Target, a muconolactone isomerase domain-containing protein from Bacteroidota (possibly one domain of it): MNRIILNITCELDKVPNIDVLLPKEFARGEELKQEGVLEHLFLKDNRMGAVLVFKDVDEARAQKIATSFPLFKYFEIDYIIADKLY

Starting binder, a nanobody numbered sequentially along its chain: QVQLVESGGGLVQPGGSLRLSCAASGFTFRDYIMGWYRQAPGKQRELVARFRWGSSGYYADSVKGRFTISGDNAKNTVYLQMNSLKPEDTAVYYCNALTIRPGDNLEDLHYWGQGTQVTVSS

Predicted structure:
């Protein structure tokens, strides 16, 4: 099945109002998980971002959903289209 | 359990320097954004400086070039070096840890110390 992988880079401590935005970011992620769109979320080992796996969406839809993250304007996102083999 | 204890506050003349310390326990720094906030009498608490381990930090405009946040991983301690102090820097200074890993409770991502008083006056 098709997956859209979002390779997100973000320096969280450089975000001016991170203390307000981060709880909202987590809440949005939980909504997407409950909707079945956000299948997996990984924190990068260096904590300079995350890797998200979106399920059952195309790239255009994934890009639109990404704009709904409170931290979106601080993200650098690389989108990867992949088939899940197992 | 996260615990934060500030020290190093005191009375200093304008133009002087102080170094605040925040001893931390109960967590690993890499999963937190560490910061210093301050609150003057009758004012809201405001961000002073914040950093994640390995970054150059983020500073409020009012303190840029005068204050430096840093850390010592071996001592589990965060510092605020305050140079060229002004009377308007007078406040209670609080150490803060903001988690970047949500736990079971998403309502409160912050942990706070008790504060240390900094007074800048002649």
């Amino acid at each position: 099945m098709n997956r859209i992988i979002l390779n997100i880079t973000c320096e969280l401590d450089k975000v001016p109002n991170i203390d307000v935005l981060l709880p909202k970011e987590f809440a949005r992620g939980e909504e997407l998980k409950q909707e079945g769109v956000l299948e997996h979320l990984f924190l990068k080992d260096n904590r300079m971002g995350a890797v998200l796996v979106f399920k059952d969406v195309d790239e255009a839809r994934a890009q639109k959903i990404a704009t709904s993250f409170p931290l979106f304007k601080y993200f650098e996102i690389d989108y990867i289209i992949a088939d899940k083999l197992y | 359990q996260v615990q934060l204890v500030e020290s190093g506050g005191g009375l200093v003349q304008p133009g002087g320097s102080l170094r605040l310390s925040c001893a931390a326990s109960g967590f690993t720094f890499r999963d937190y954004i560490m910061g210093w906030y301050r609150q003057a009498p009758g004012k809201q608490r405001e961000l002073v400086a914040r950093f994640r381990w390995g970054s150059s930090g983020y500073y409020a405009d009012s303190v840029k070039g005068r204050f430096t946040i840093s850390g010592d991983n071996a001592k589990n301690t965060v510092y605020l070096q305050m140079n060229s102090l002004k009377p308007e820097d007078t406040a209670v200074y609080y150490c803060n840890a903001l988690t970047i890993r949500p736990g079971d409770n998403l309502e409160d991502l912050h942990y706070w110390g008790q504060g240390t008083q900094v007074t800048v006056s002649s």

The site runs from target L12–P16 through I18, D19, L22, P23 and F26 to L43 and D45–M48. Binder CDR1 pairs with charges at D45 and R47, CDR2 hydrogen-bonds along D13–P16, and CDR3 covers a largely hydrophobic surface. All structures and outcomes here are computed, and none comes from an experiment.

The D31→H, P102→Y, L109→S mutant's predicted grip on the target is looser than the starting design's. In CDR1, H31 rests against target R47 without the aspartate's salt bridge. In CDR3, Y102 and S109 give up packing on target F26, and S109 also leaves P23. Any of these losses could be responsible.

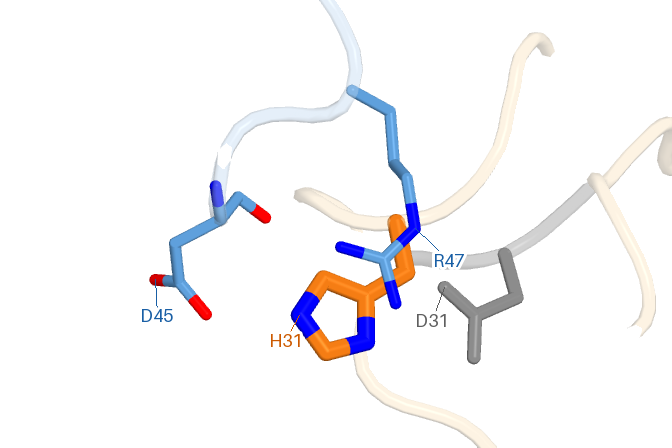
D31→H near target D45 and R47, with the old side chain gray, the new one orange and target residues blue. Only one of the repeated predictions is pictured each time, with dashes for its possible hydrogen bonds; the description keeps to bonds found in a majority of the models.

Think of R30→G as a predicted downgrade to binding. The CDR1 arginine forms a salt bridge with target D45 and hydrogen-bonds to its backbone, whereas glycine only grazes R47. The lost bonds apparently outweigh any relief from repulsion between the two arginines.

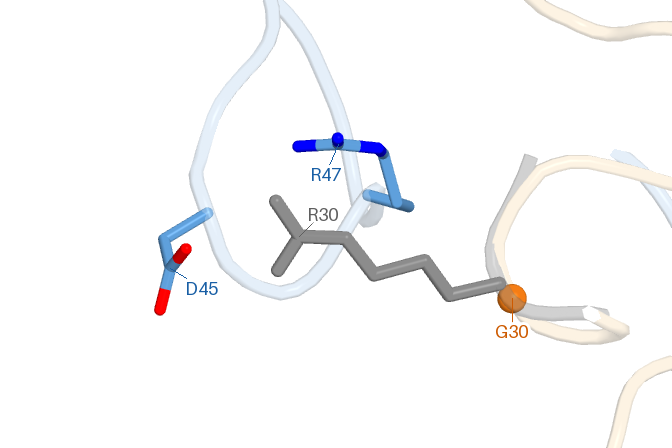
R30→G near target D45 and R47.

Per the model, binding after G103→V moves upward, and this mutant becomes the baseline. Neither residue at this CDR3 position keeps a steady hold on the target, so the effect is probably indirect, perhaps through a stiffer loop. Binder L106 gains target P23 and R30 packs against R47, while L98 leaves L22 and L109 leaves F26.

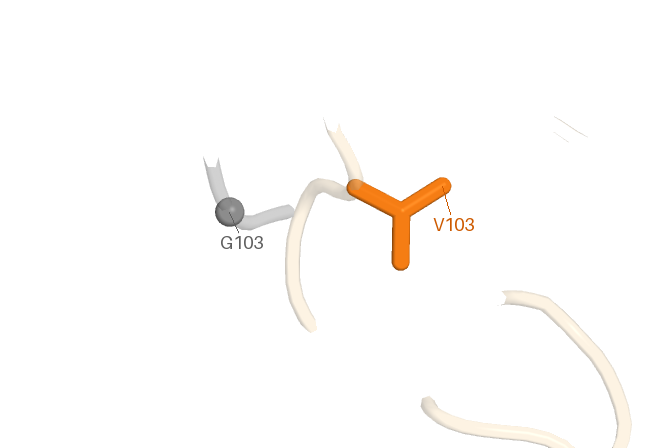
G103→V, with no target residue close enough to draw.

The S55→K mutant is predicted to hold the target less tightly than the baseline. The CDR2 serine hydrogen-bonds to target D13, whereas lysine lies against M48 instead. Binder R50 loses its packing on D13 and R52 its backbone bond to it, suggesting that the longer side chain unsettles the loop.

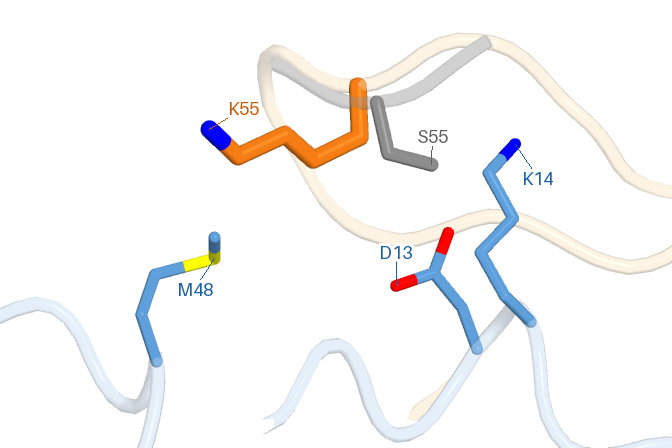
S55→K near target D13, K14 and M48.

T99→I reads as a neutral mutation for predicted binding, and T99 stays. Both side chains at this CDR3 position merely brush target L22, so the added hydrophobic bulk seems to have little to act on.

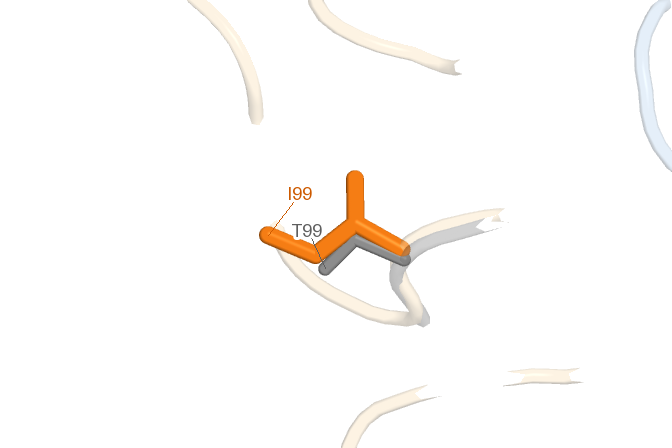
T99→I, with no target residue close enough to draw.

With R30→Y, L98→I and P102→T together, modelled binding falls far below the baseline. The mutant has no reliable placement on the target. The replaced residues supply the salt bridge to target D45 and packing on I18, D19 and F26, but their separate contributions cannot be resolved.

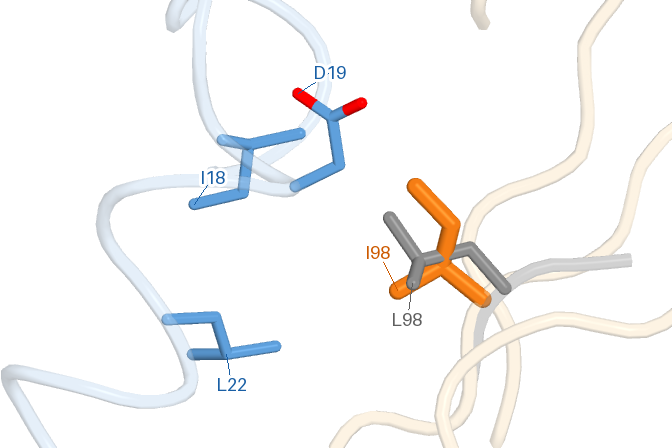
L98→I near target I18, D19 and L22.

The R101→F mutant's computed grip is looser than the baseline's. Phenylalanine keeps this CDR3 position's packing on target L43 and removes a positive charge near R47, which looks favorable. However, binder I100 loses target L22, hinting that the arginine helps position its neighbor.

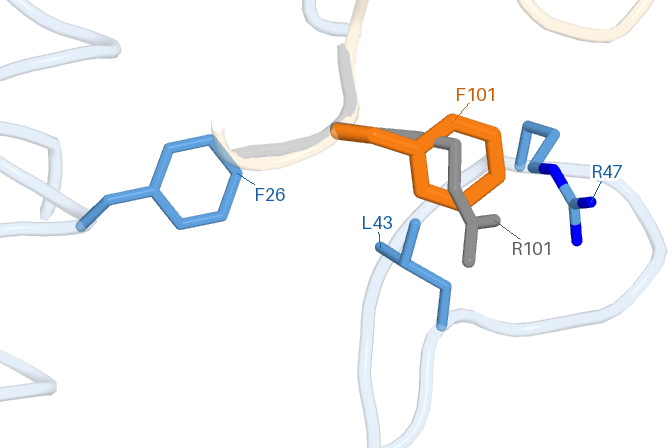
R101→F near target F26, L43 and R47.

R50→E amounts to a large downgrade in predicted binding, leaving no dependable model of the complex. The CDR2 arginine packs on target D13 and I18 and donates hydrogen bonds to the backbone of V15 and P16. Glutamate cannot donate those bonds and would bring negative charge near D13, a likely double penalty.

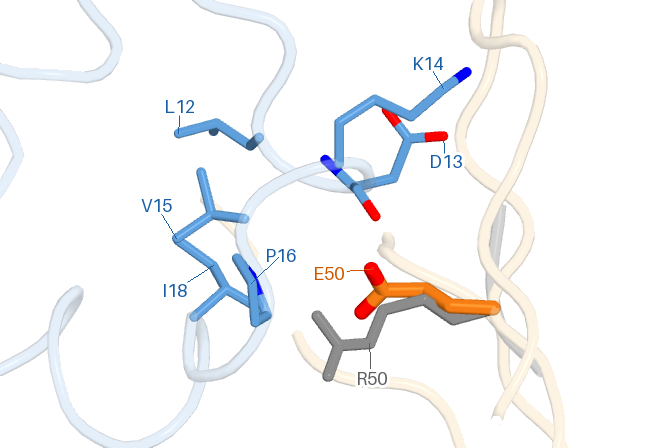
R50→E laid onto the earlier design's pose, near target L12–P16 and I18.

After R30→W, G57→E and L98→K, computed binding drops steeply, and the binder's position becomes uncertain. The mutations remove the salt bridge to target D45, add an acid near D13 and K14, and put a charge where leucine packs on I18 and D19. No one of them can be singled out.

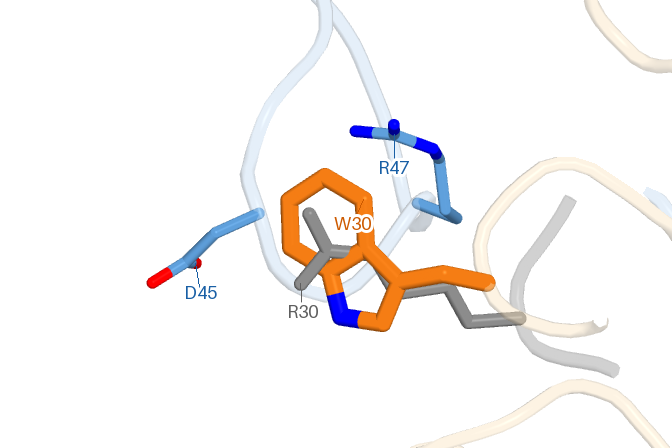
R30→W near target D45 and R47.

The R101→G mutant is expected to grip more loosely than the baseline. Glycine only skims target F26 and L43, while binder I100 loses L22 and H110 its packing on D19. As with phenylalanine, removing the charge near target R47 brings no net benefit, and the arginine's role may be to support the loop.

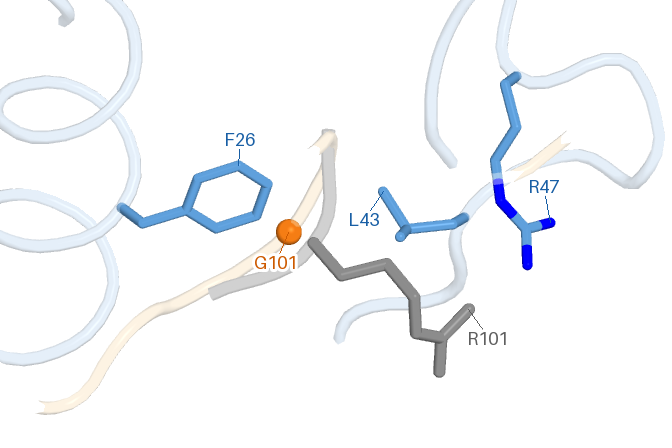
R101→G near target F26, L43 and R47.

Think of S55→W as a step down in predicted binding. Tryptophan trades the hydrogen bond to target D13 for packing on E11 and M48. Binder R50 gains a salt bridge with D19, but R50 and R52 lose the same D13 contacts as in the lysine mutant. Two chemically different large residues thus suggest that a small hydrogen-bond donor fits best here.

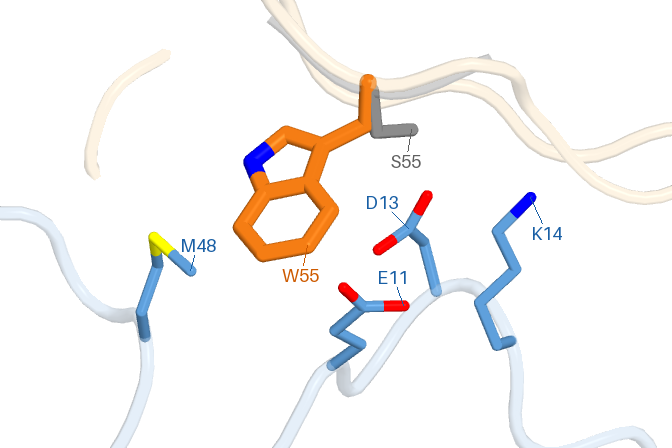
S55→W near target E11, D13, K14 and M48.

Per the model, binding after I33→N, R52→E and I100→D moves sharply downward, with no trustworthy bound arrangement. The two isoleucines cover target L12, I18 and L22, and R52 lies against D13. Polar groups on the hydrophobic patch and an acid beside D13 are both plausible causes.

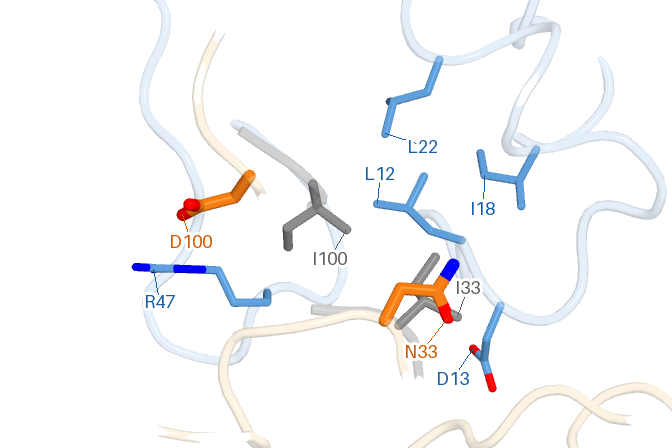
I100→D and I33→N laid onto the earlier design's pose, near target L12, D13, I18, L22 and R47.

The S56→P, R101→I, H110→E mutant has a weaker predicted hold than the baseline. Proline removes the hydrogen bond to target K14, isoleucine makes only glancing contact with F26 and L43, and glutamate puts a like charge beside D19. Binder I100 again loses L22, as with the other replacements of R101, though all three mutations may contribute.

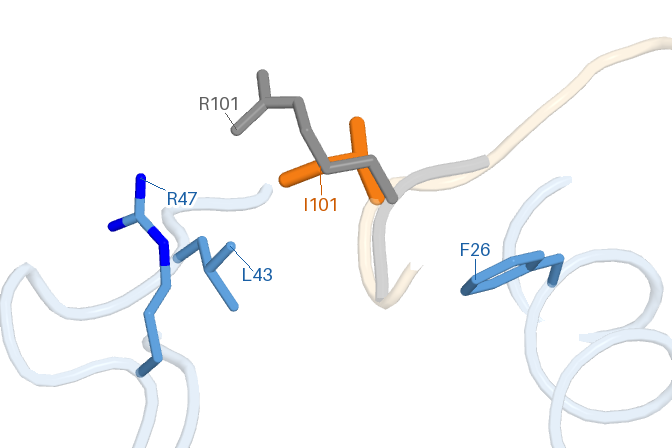
R101→I near target F26, L43 and R47.

R52→L is an upgrade to predicted binding and joins G103→V in the baseline. Leucine keeps the backbone hydrogen bond to target D13 and the packing on D13 and R47, gives up a bond to the N46 backbone, and adds packing on M48. An uncharged, hydrophobic side chain plausibly suits the space beside R47 and M48 better. Binder R50 also shifts, bonding to the backbone of D13 in place of P16 and leaving I18.

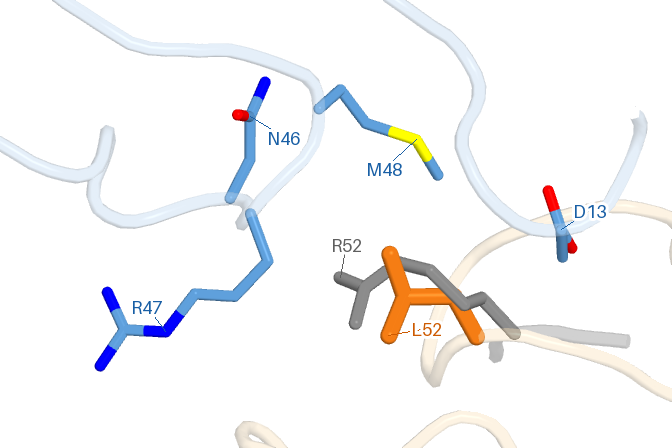
R52→L near target D13, N46, R47 and M48.

With W53→L, Y58→E and I100→V, modelled binding rises again, and all three enter the baseline. In CDR2, L53 lightly touches target M48, where tryptophan has no steady contact, and E58 exchanges packing on K14 for a faint approach to D13 and K14. In CDR3, V100 keeps the packing on L12, L22 and R47. These small shifts neither explain the gain nor identify its source.

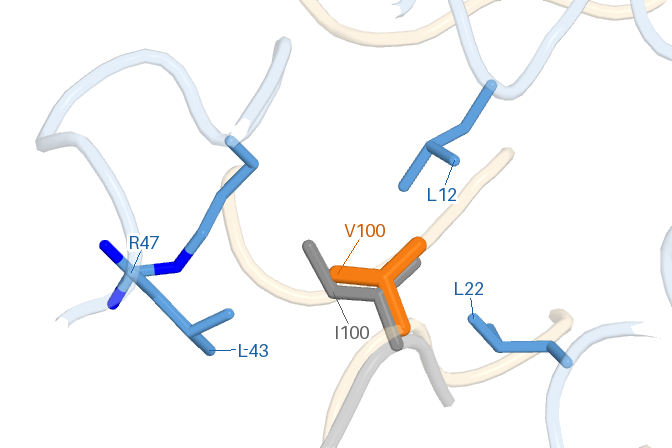
I100→V near target L12, L22, L43 and R47.

The H110→Q mutant's predicted grip is about as tight as the baseline's, so H110 stays. The CDR3 histidine hydrogen-bonds to and packs on target D19, which glutamine scarcely reaches. Binder L98 gains I18, while V100 loses L22 and L109 loses D19. The histidine's bond appears dispensable.

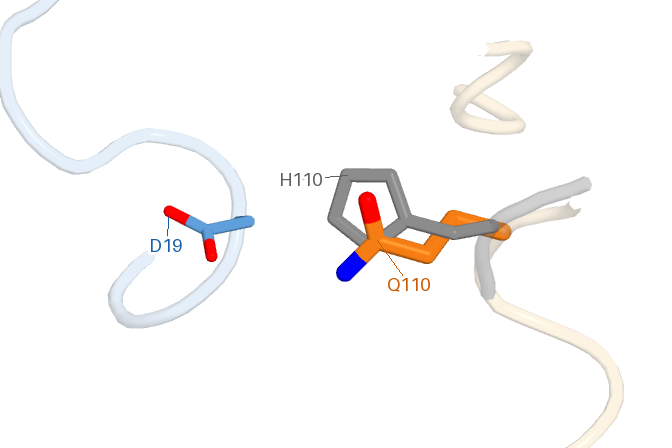
H110→Q near target D19.

The best design carries R52→L, W53→L, Y58→E, I100→V and G103→V. It is predicted to bind far better than the starting design, with a confidently modelled interface.

Its sequence: QVQLVESGGGLVQPGGSLRLSCAASGFTFRDYIMGWYRQAPGKQRELVARFLLGSSGEYADSVKGRFTISGDNAKNTVYLQMNSLKPEDTAVYYCNALTVRPVDNLEDLHYWGQGTQVTVSS

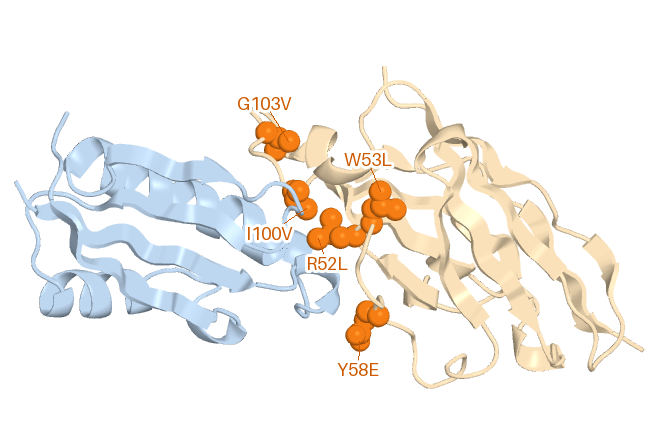
The whole final complex, with the target pale blue, the binder pale orange and side chains that differ from the start as orange spheres.

The predictions favor a binder that combines polar anchors with moderately sized hydrophobic side chains. The best-supported anchors are binder R30 at target D45, R50 along the D13–V15 backbone, and a small S55 at D13. Binder D31 at R47 and S56 at K14 add polar contacts, although their value is tested only in combined mutants.

For packing, the predictions favor leucine at binder position 52 against target R47 and M48, and arginine at 101 against L43 despite the nearby like charge. Binder I33 and V100 cover L12, I18 and L22, while L98, P102, L106 and L109 continue across D19, P23 and F26. Valine is preferred over glycine at 103 without steady target contact, and positions 99 and 110 tolerate isoleucine and glutamine, respectively.

The changes to avoid on this evidence are removal of R30 or R101, an acid at 50 and a large side chain at 55. Less certainly, the predictions also disfavor polar or charged residues at 33, 98 and 100, and acids at 52 and 110, which face target aspartates.